# Nanobody design against a ferredoxin subunit

The target is the non-heme iron oxygenase ferredoxin subunit from a Euryarchaeota archaeon.

Target sequence: MVLVKACMTEDVPLNEMREFVLMDRVILIANVDGEFYAMDGTCSHQFANLSLGSRDGFIITCPLHGARFDIRTGKVVQGLGPGERVNDLRAYPVKVIDGCLNIEL

Starting nanobody sequence: QVQLQESGGGLVQPGGSLRLSCAASGLTSKYYYMSWYRQAPGKERELVATTSTIRDKTQYADSVKGRFTISRDNAKNTVSLQMNSLKPEDTAVYYCNLRAFGPRGADNYWGQGTQVTVSS

Modelled complex:
Amino acid sequence: MVLVKACMTEDVPLNEMREFVLMDRVILIANVDGEFYAMDGTCSHQFANLSLGSRDGFIITCPLHGARFDIRTGKVVQGLGPGERVNDLRAYPVKVIDGCLNIEL
Amino acid sequence: QVQLQESGGGLVQPGGSLRLSCAASGLTSKYYYMSWYRQAPGKERELVATTSTIRDKTQYADSVKGRFTISRDNAKNTVSLQMNSLKPEDTAVYYCNLRAFGPRGADNYWGQGTQVTVSS
Repeated sequence: MVLVKACMTEDVPLNEMREFVLMDRVILIANVDGEFYAMDGTCSHQFANLSLGSRDGFIITCPLHGARFDIRTGKVVQGLGPGERVNDLRAYPVKVIDGCLNIEL
Repeated sequence: QVQLQESGGGLVQPGGSLRLSCAASGLTSKYYYMSWYRQAPGKERELVATTSTIRDKTQYADSVKGRFTISRDNAKNTVSLQMNSLKPEDTAVYYCNLRAFGPRGADNYWGQGTQVTVSS
């Protein structure tokens, strides 16, 4: 595991989410009521950009077909039904150091 | 400002071919995905093909593998989709998508779409 600087805390405003390329991985970072969480940023179903979806608390909804993930764990909380496989994503620890968000990859 | 322009759609008979093109203007990022999606009437939009400057990823929907080829011209910031052996079920509006990564996060852009109709 390695700690990678992603951005400054103000680059992910309160209750927003953004995605970044960190060490050749696409990472979604969300600011949930002042706490930061990180997860793979590409939906496992059809490569949709999860930052364009919606967030309700810790639950990220994919904008394409509505699969839902818990950003704290990366786990699927709502799939797409029979015949459509949606795999769990990876969640990553976030550390705030000197006003910057650092992600453990 | 990034703008996308699709071209190359049209009407073709089953078994025919079309080549779609998408030109990106104003693109300054070196890390990006360019993708083709399609949406048929009454259906959800679906990924057709994607290509990326990140790890040189190229992916195809199972329904188009072996028939469609995505290619990227970095000098012209253009992506193309060669569509061979077209079938009526390929009829849809095809959308170019650009997902560009900058130091402050990613931006996402969509073209206006180009109609592909496969009919006898």

All structures and outcomes described here are predictions from a structural model, plausible but not verified by measurement.

## The CDR loops around target E19, V26 and F47

Trial 1 makes the change F101W in the binder's CDR3 (numbering is sequential along each chain). F101 rests against target E19, F20, V21 and V26. The change is computed to be unfavorable, and the starting design remains the current lead. The variant cannot be placed reliably on the target, perhaps because the larger ring is hard to accommodate in this setting.

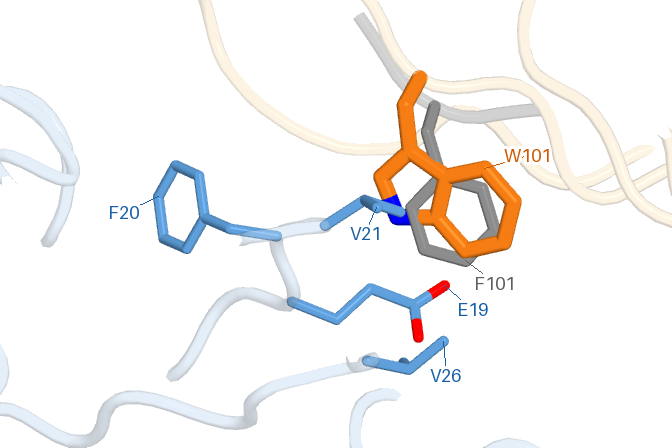
F101W beside target E19, F20, V21 and V26, with the old side chain gray, the new one orange and target residues blue. Dashes in these pictures mark polar contacts in a single prediction; the text counts only contacts that most of the models share.

Trial 2 combines I54V in CDR2 with R99F in CDR3. I54 touches target V21 and D24, while R99 forms a salt bridge with target E19, hydrogen bonds to T42 and the G41 backbone, and lies against N49. The modelled interface improves, and both changes enter the current lead. V54 now meets target V26, F99 covers target E19, N49 and L52, and binder Q59 gains a hydrogen bond to the target F47 backbone. Aromatic packing may repay the lost polar bonds, though neither change can be credited alone.

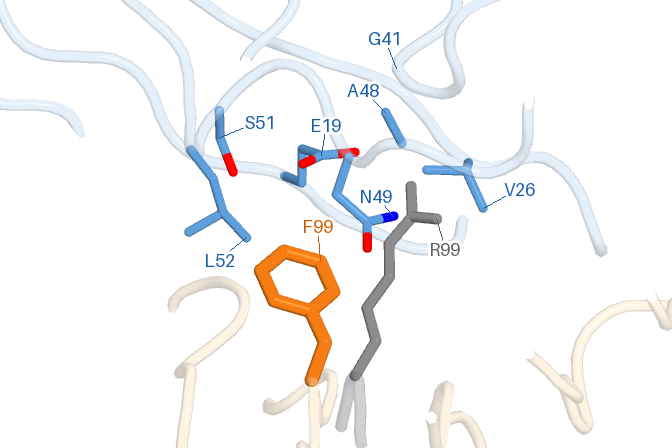
R99F among target residues including E19, N49 and L52.

Trial 3 introduces Y33R in CDR1. In the current lead, Y33 hydrogen bonds to target T42 and leans on F47. The change is predicted to impair binding. R33 bonds to target T42 and N49, but its contact with target F47 is gone, as is that of binder K57. The hydrogen bonds may not offset the cost of drawing a charged group out of water.

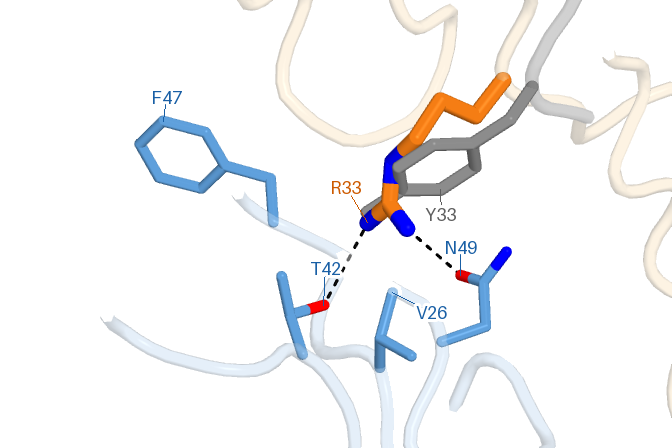
Y33R with target V26, T42, F47 and N49.

Trial 4 pairs R104K with A106F in CDR3. R104 contacts target D11 and makes a backbone hydrogen bond to R18; A106 sits against target E19, their backbones hydrogen bonded. The pair is computed to be strongly unfavorable. No dependable binding arrangement emerges. A phenyl ring may crowd the closely paired backbones, or lysine may be a poor substitute for arginine's broad charged group.

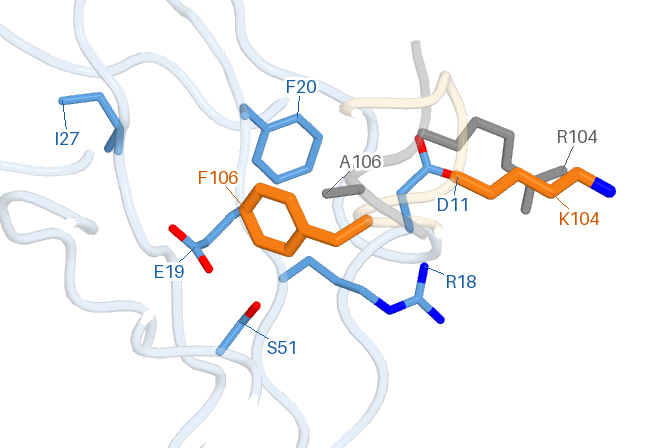
R104K and A106F laid onto the earlier design's pose, near target D11, R18 and E19.

Trial 5 tests Y31G with F99P. Y31, in CDR1, touches target V21 and hydrogen bonds to D24, while F99 spans target E19, N49 and L52. The modelled interface deteriorates sharply, leaving the binder's placement uncertain. Removing two rings probably sacrifices packing, and flexible glycine and rigid proline could each alter a loop's shape.

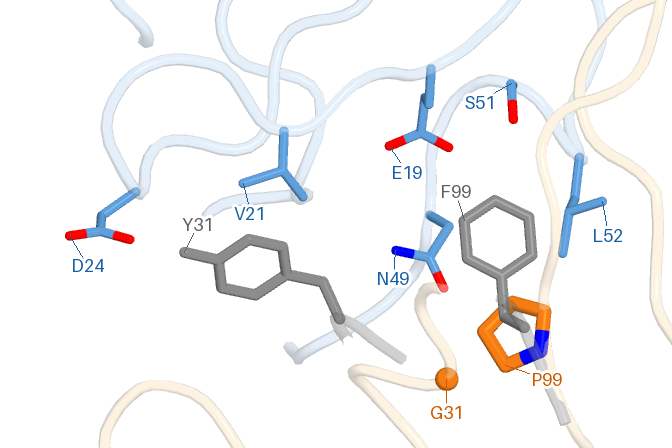
Y31G and F99P superimposed on the earlier design's pose, with target E19, V21, D24, N49 and L52.

## CDR2 and CDR3 near target D24, F20 and N49

Trial 6 joins S52M to F99H. S52, in CDR2, has no consistent target contact, whereas F99 lies over target E19, N49 and L52. Together they are predicted to impair binding greatly. M52 only grazes target V26. H99 hydrogen bonds to target E19 and still touches N49, but no longer L52. The smaller, more polar ring may cover this patch less well, although the methionine's share is unknown.

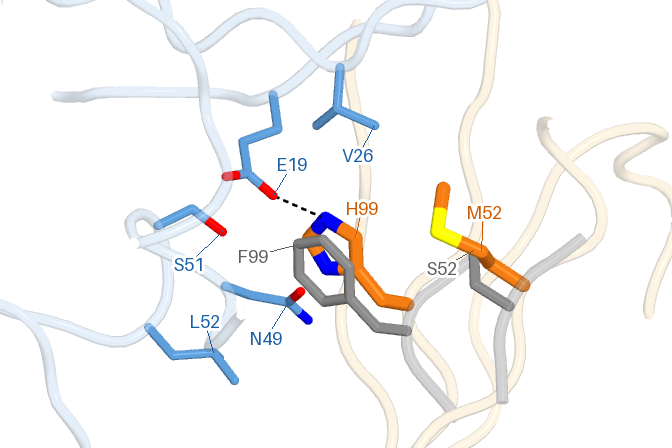
S52M and F99H near target E19, V26, N49 and L52.

Trial 7 makes R55V in CDR2 and P103F in CDR3. R55 hydrogen bonds to the backbone of target D24, close to the like charge of target R25; P103 brushes target A6 and F20. The result is computed to be highly unfavorable. Neither new residue holds a steady contact. Any relief from charge repulsion seems outweighed by losing the arginine's hydrogen bond, the proline's rigidity, or both.

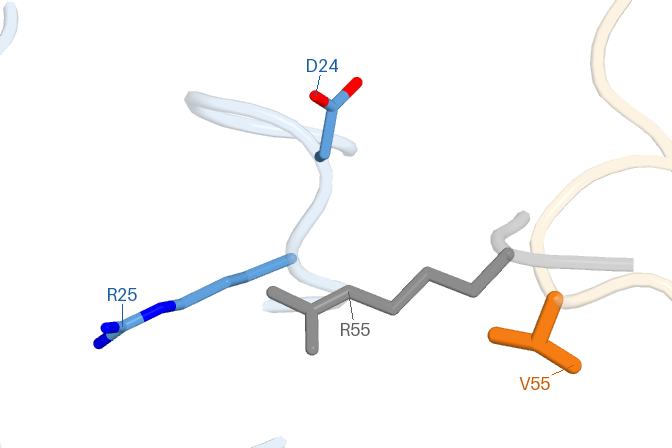
R55V beside target D24 and R25.

Trial 8 combines the reversion F99R with A106S. Both old residues touch target E19, and F99 also reaches target N49 and L52. The modelled interface deteriorates. R99 recovers its salt bridge with target E19 and bonds to N49, but misses L52. S106 keeps the backbone pairing with target E19 and adds a hydrogen bond to it. Polar groups must shed water to pair up, so these bonds may be worth less than the ring's packing.

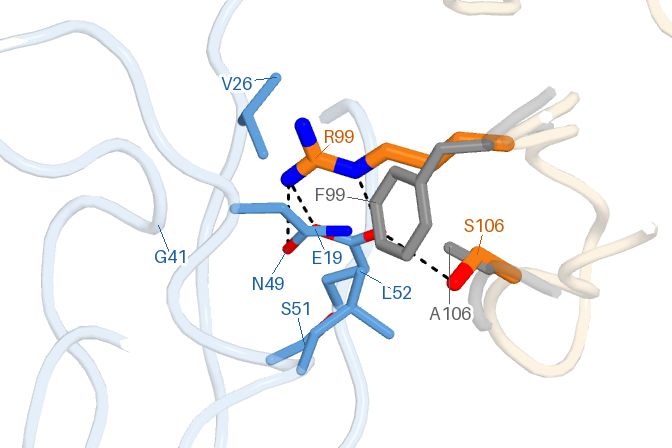
F99R and A106S with target residues including E19, N49 and L52.

Trial 9 repeats F101W, now alongside V54 and F99. F101 still nestles against target E19, F20, V21 and V26. The change is predicted to impair binding severely. Again the model settles on no reliable complex, suggesting that the changes at binder positions 54 and 99 do not suffice to accommodate the indole ring.

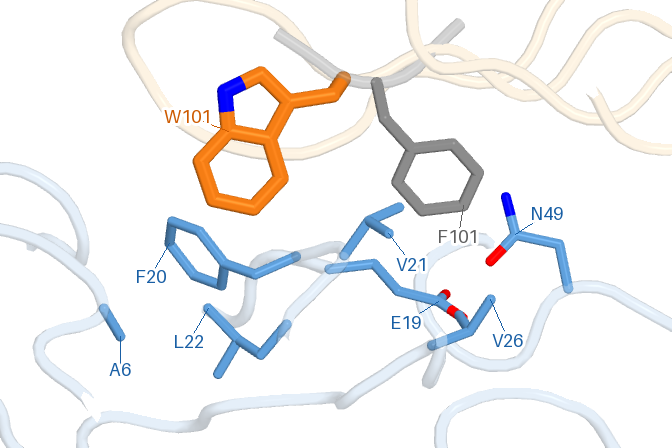
F101W amid target residues including E19, F20, V21 and V26.

Trial 10 brings G105P and N108T into CDR3. G105 lightly touches target E19 and F20, and N108 lies against target L52. The pair is computed to be very unfavorable, and the new contacts cannot be assigned with confidence. Proline may forbid a backbone turn that glycine allows, though the branched threonine could also contribute.

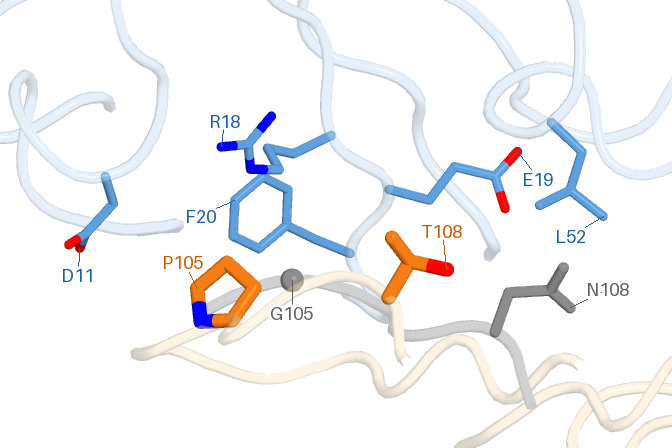
G105P and N108T near target E19, F20 and L52.

Trial 11 couples R55L with F99D. R55 supplies the hydrogen bond to the target D24 backbone, and F99 the ring over target E19, N49 and L52. The modelled interface deteriorates markedly, with no trustworthy placement of the binder. Aspartate would set a negative charge near target E19, a likely source of repulsion, and leucine's side chain cannot donate a hydrogen bond.

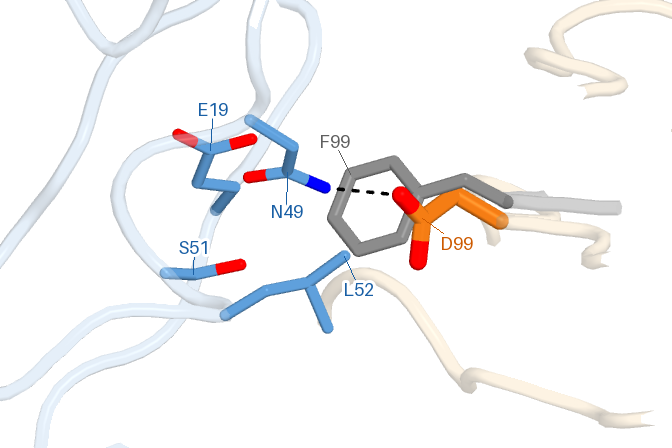
F99D with target E19, N49, S51 and L52.

Trial 12 makes the single change P103L, where the proline only skims target A6 and F20. It is predicted to impair binding substantially. L103 just reaches target F20, while binder R55 and Q59 lose their hydrogen bonds to the target backbone. So large an effect from so marginal a contact suggests that proline matters by shaping CDR3.

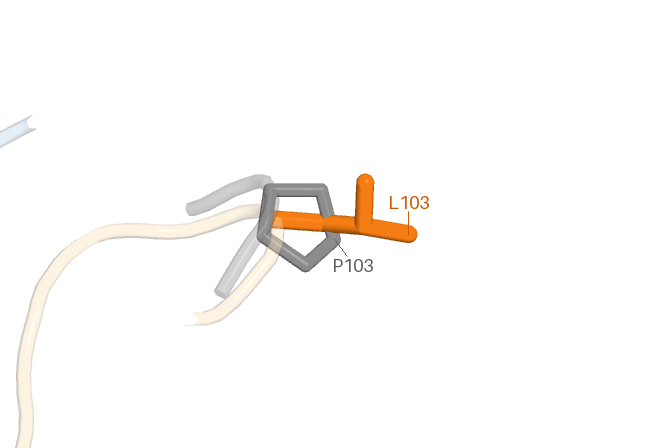
P103L, with no target residue close enough to be drawn.

Trial 13 tries R55G with F99H, replacing the arginine bonded to target D24 and the ring resting on target E19, N49 and L52. The combination is computed to be strongly unfavorable. G55 makes no lasting contact, and H99 hydrogen bonds to target E19 and N49 but leaves L52. As in trial 6, polar bonds may be a poor exchange for that packing, although the missing arginine could matter as much.

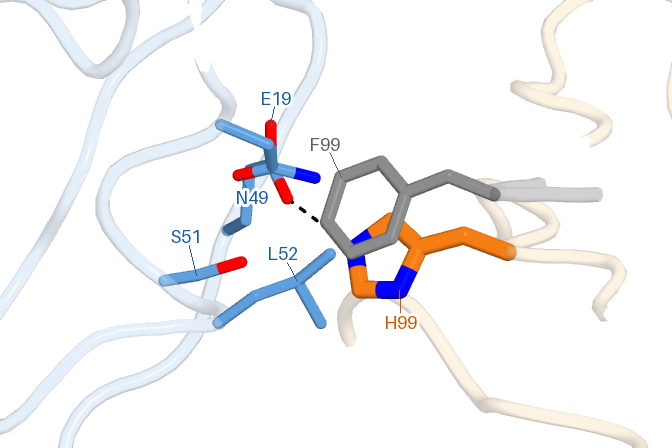
F99H beside target E19, N49, S51 and L52.

Trial 14 applies F101M to the ring seated on target E19, F20, V21 and V26. The modelled interface deteriorates greatly, and no convincing bound arrangement is found. Methionine is hydrophobic but flexible, so this site probably calls for a flat, rigid surface as well.

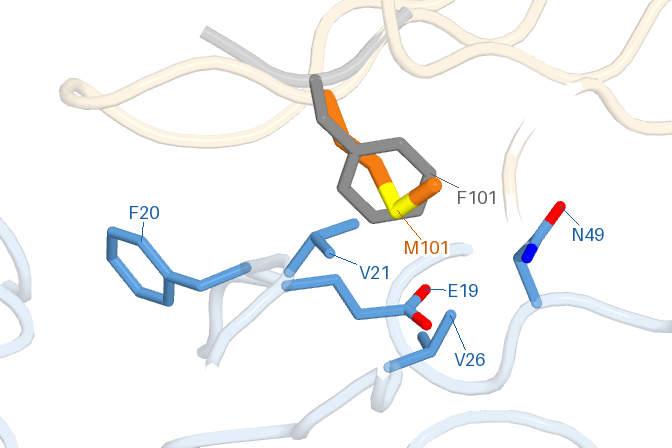
F101M laid onto the earlier design's pose, near target E19, F20, V21 and V26.

Trial 15 lengthens a CDR2 side chain with V54L. The valine sits against target V26. This change is predicted to impair binding. L54 meets target V21 instead, and binder R55 and Q59 lose their bonds to the target backbone. Compact valine, which branches close to the main chain, may seat the loop better.

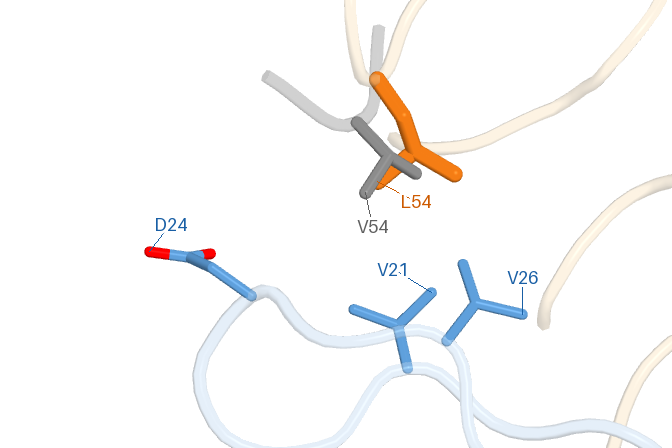
V54L with target V21, D24 and V26.

Trial 16 pairs F99L with R104Y. F99 covers target E19, N49 and L52, while R104 engages target D11 and R18. The changes are computed to be highly unfavorable, and the complex is too uncertain to show new contacts. Losing the flat ring, or the positive charge beside target D11, could be responsible.

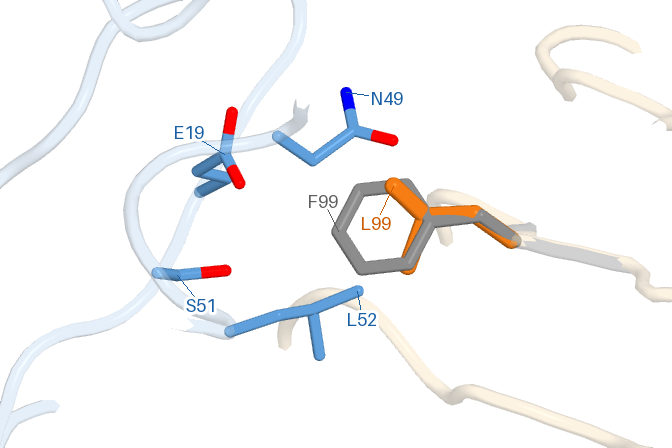
F99L superimposed on the earlier design's pose, with target E19, N49, S51 and L52.

## The target's F47 loop and E19 strand

Trial 17 introduces Y33Q into the current lead, still the design from trial 2. Y33 hydrogen bonds to target T42 and rests on F47. The change is predicted to improve binding and is carried forward. Q33 makes only glancing contact with target F47 and N49, and binder Q59 loses its bond to the target F47 backbone. These contacts do not explain the gain, but they suggest that the Q59 bond, also lost in several earlier trials, is dispensable.

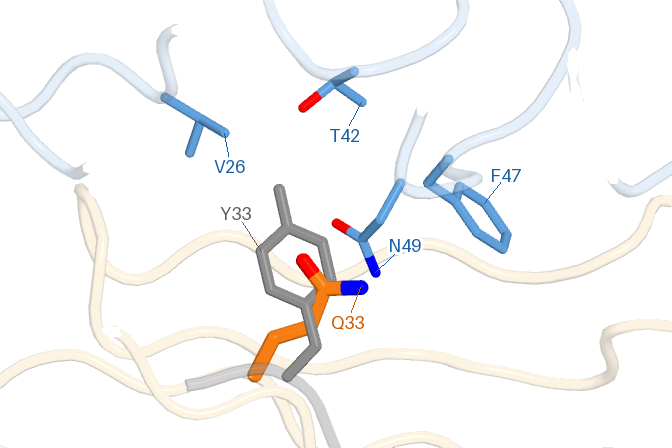
Y33Q near target V26, T42, F47 and N49.

Trial 18 adds S52M and F101W to this design. S52 has no stable target partner, and F101 touches target E19, F20, V21 and V26. The modelled interface improves, and the variant becomes the current lead. M52 lies against target F47, while W101 keeps the phenylalanine's contacts and adds a hydrogen bond to target E19. Binder R55 and R104 gain salt bridges with target D24 and D11, respectively, although binder Y31 loses its bond to D24 and binder A106 parts from E19.

Both changes appeared earlier in unfavorable variants, all containing Y33. The slimmer Q33 may leave room for them, or methionine and tryptophan may depend on each other; the trials do not separate these possibilities.

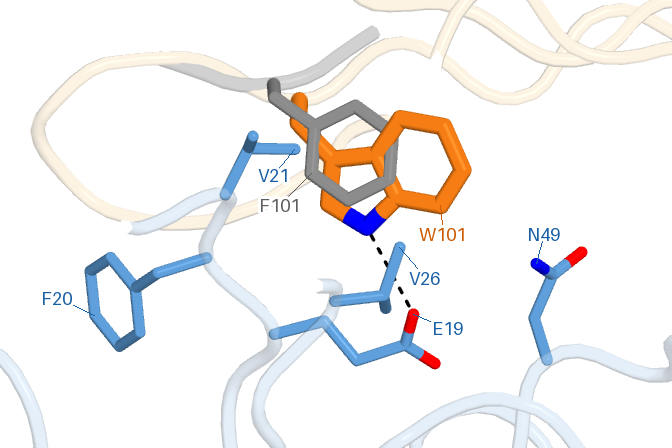
F101W with target E19, F20, V21, V26 and N49.

## The interface as a whole

The best design is that of trial 18, carrying Y33Q, S52M, I54V, R99F and F101W. It is computed to be far more favorable than the start, and its interface is modelled with confidence.

Final sequence: QVQLQESGGGLVQPGGSLRLSCAASGLTSKYYQMSWYRQAPGKERELVATTMTVRDKTQYADSVKGRFTISRDNAKNTVSLQMNSLKPEDTAVYYCNLFAWGPRGADNYWGQGTQVTVSS

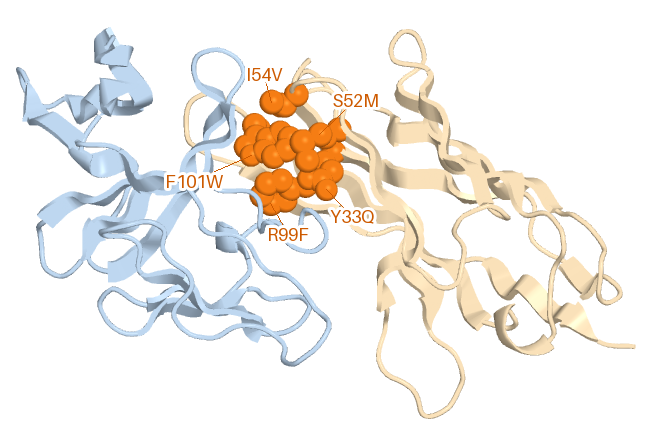
The final complex, with the target pale blue, the binder pale orange and side chains that differ from the start as orange spheres.

The predictions favor two aromatic residues in CDR3: phenylalanine at 99 over target E19, N49 and L52, and a ring at 101 against target E19, F20, V21 and V26. Tryptophan at 101 is favored only in the design that also has Q33 and M52. There, neutral Q33 hydrogen bonds to target N49 and the F47 backbone, while binder T50, M52, K57 and Q59 gather around target F47. The model also favors compact valine at 54 near target V26, and retaining the arginines at 55 and 104 opposite target D24 and D11.

The predictions argue against arginine at binder position 33, leucine at 54, methionine at 101 and bulky replacements for P103. Every variant that replaces F99 or alters binder residues 104 to 106 is also computed to be unfavorable, though each carries a second change. Overall, the modelled target rewards well-seated rings and a preserved CDR3 tip more consistently than extra hydrogen bonds.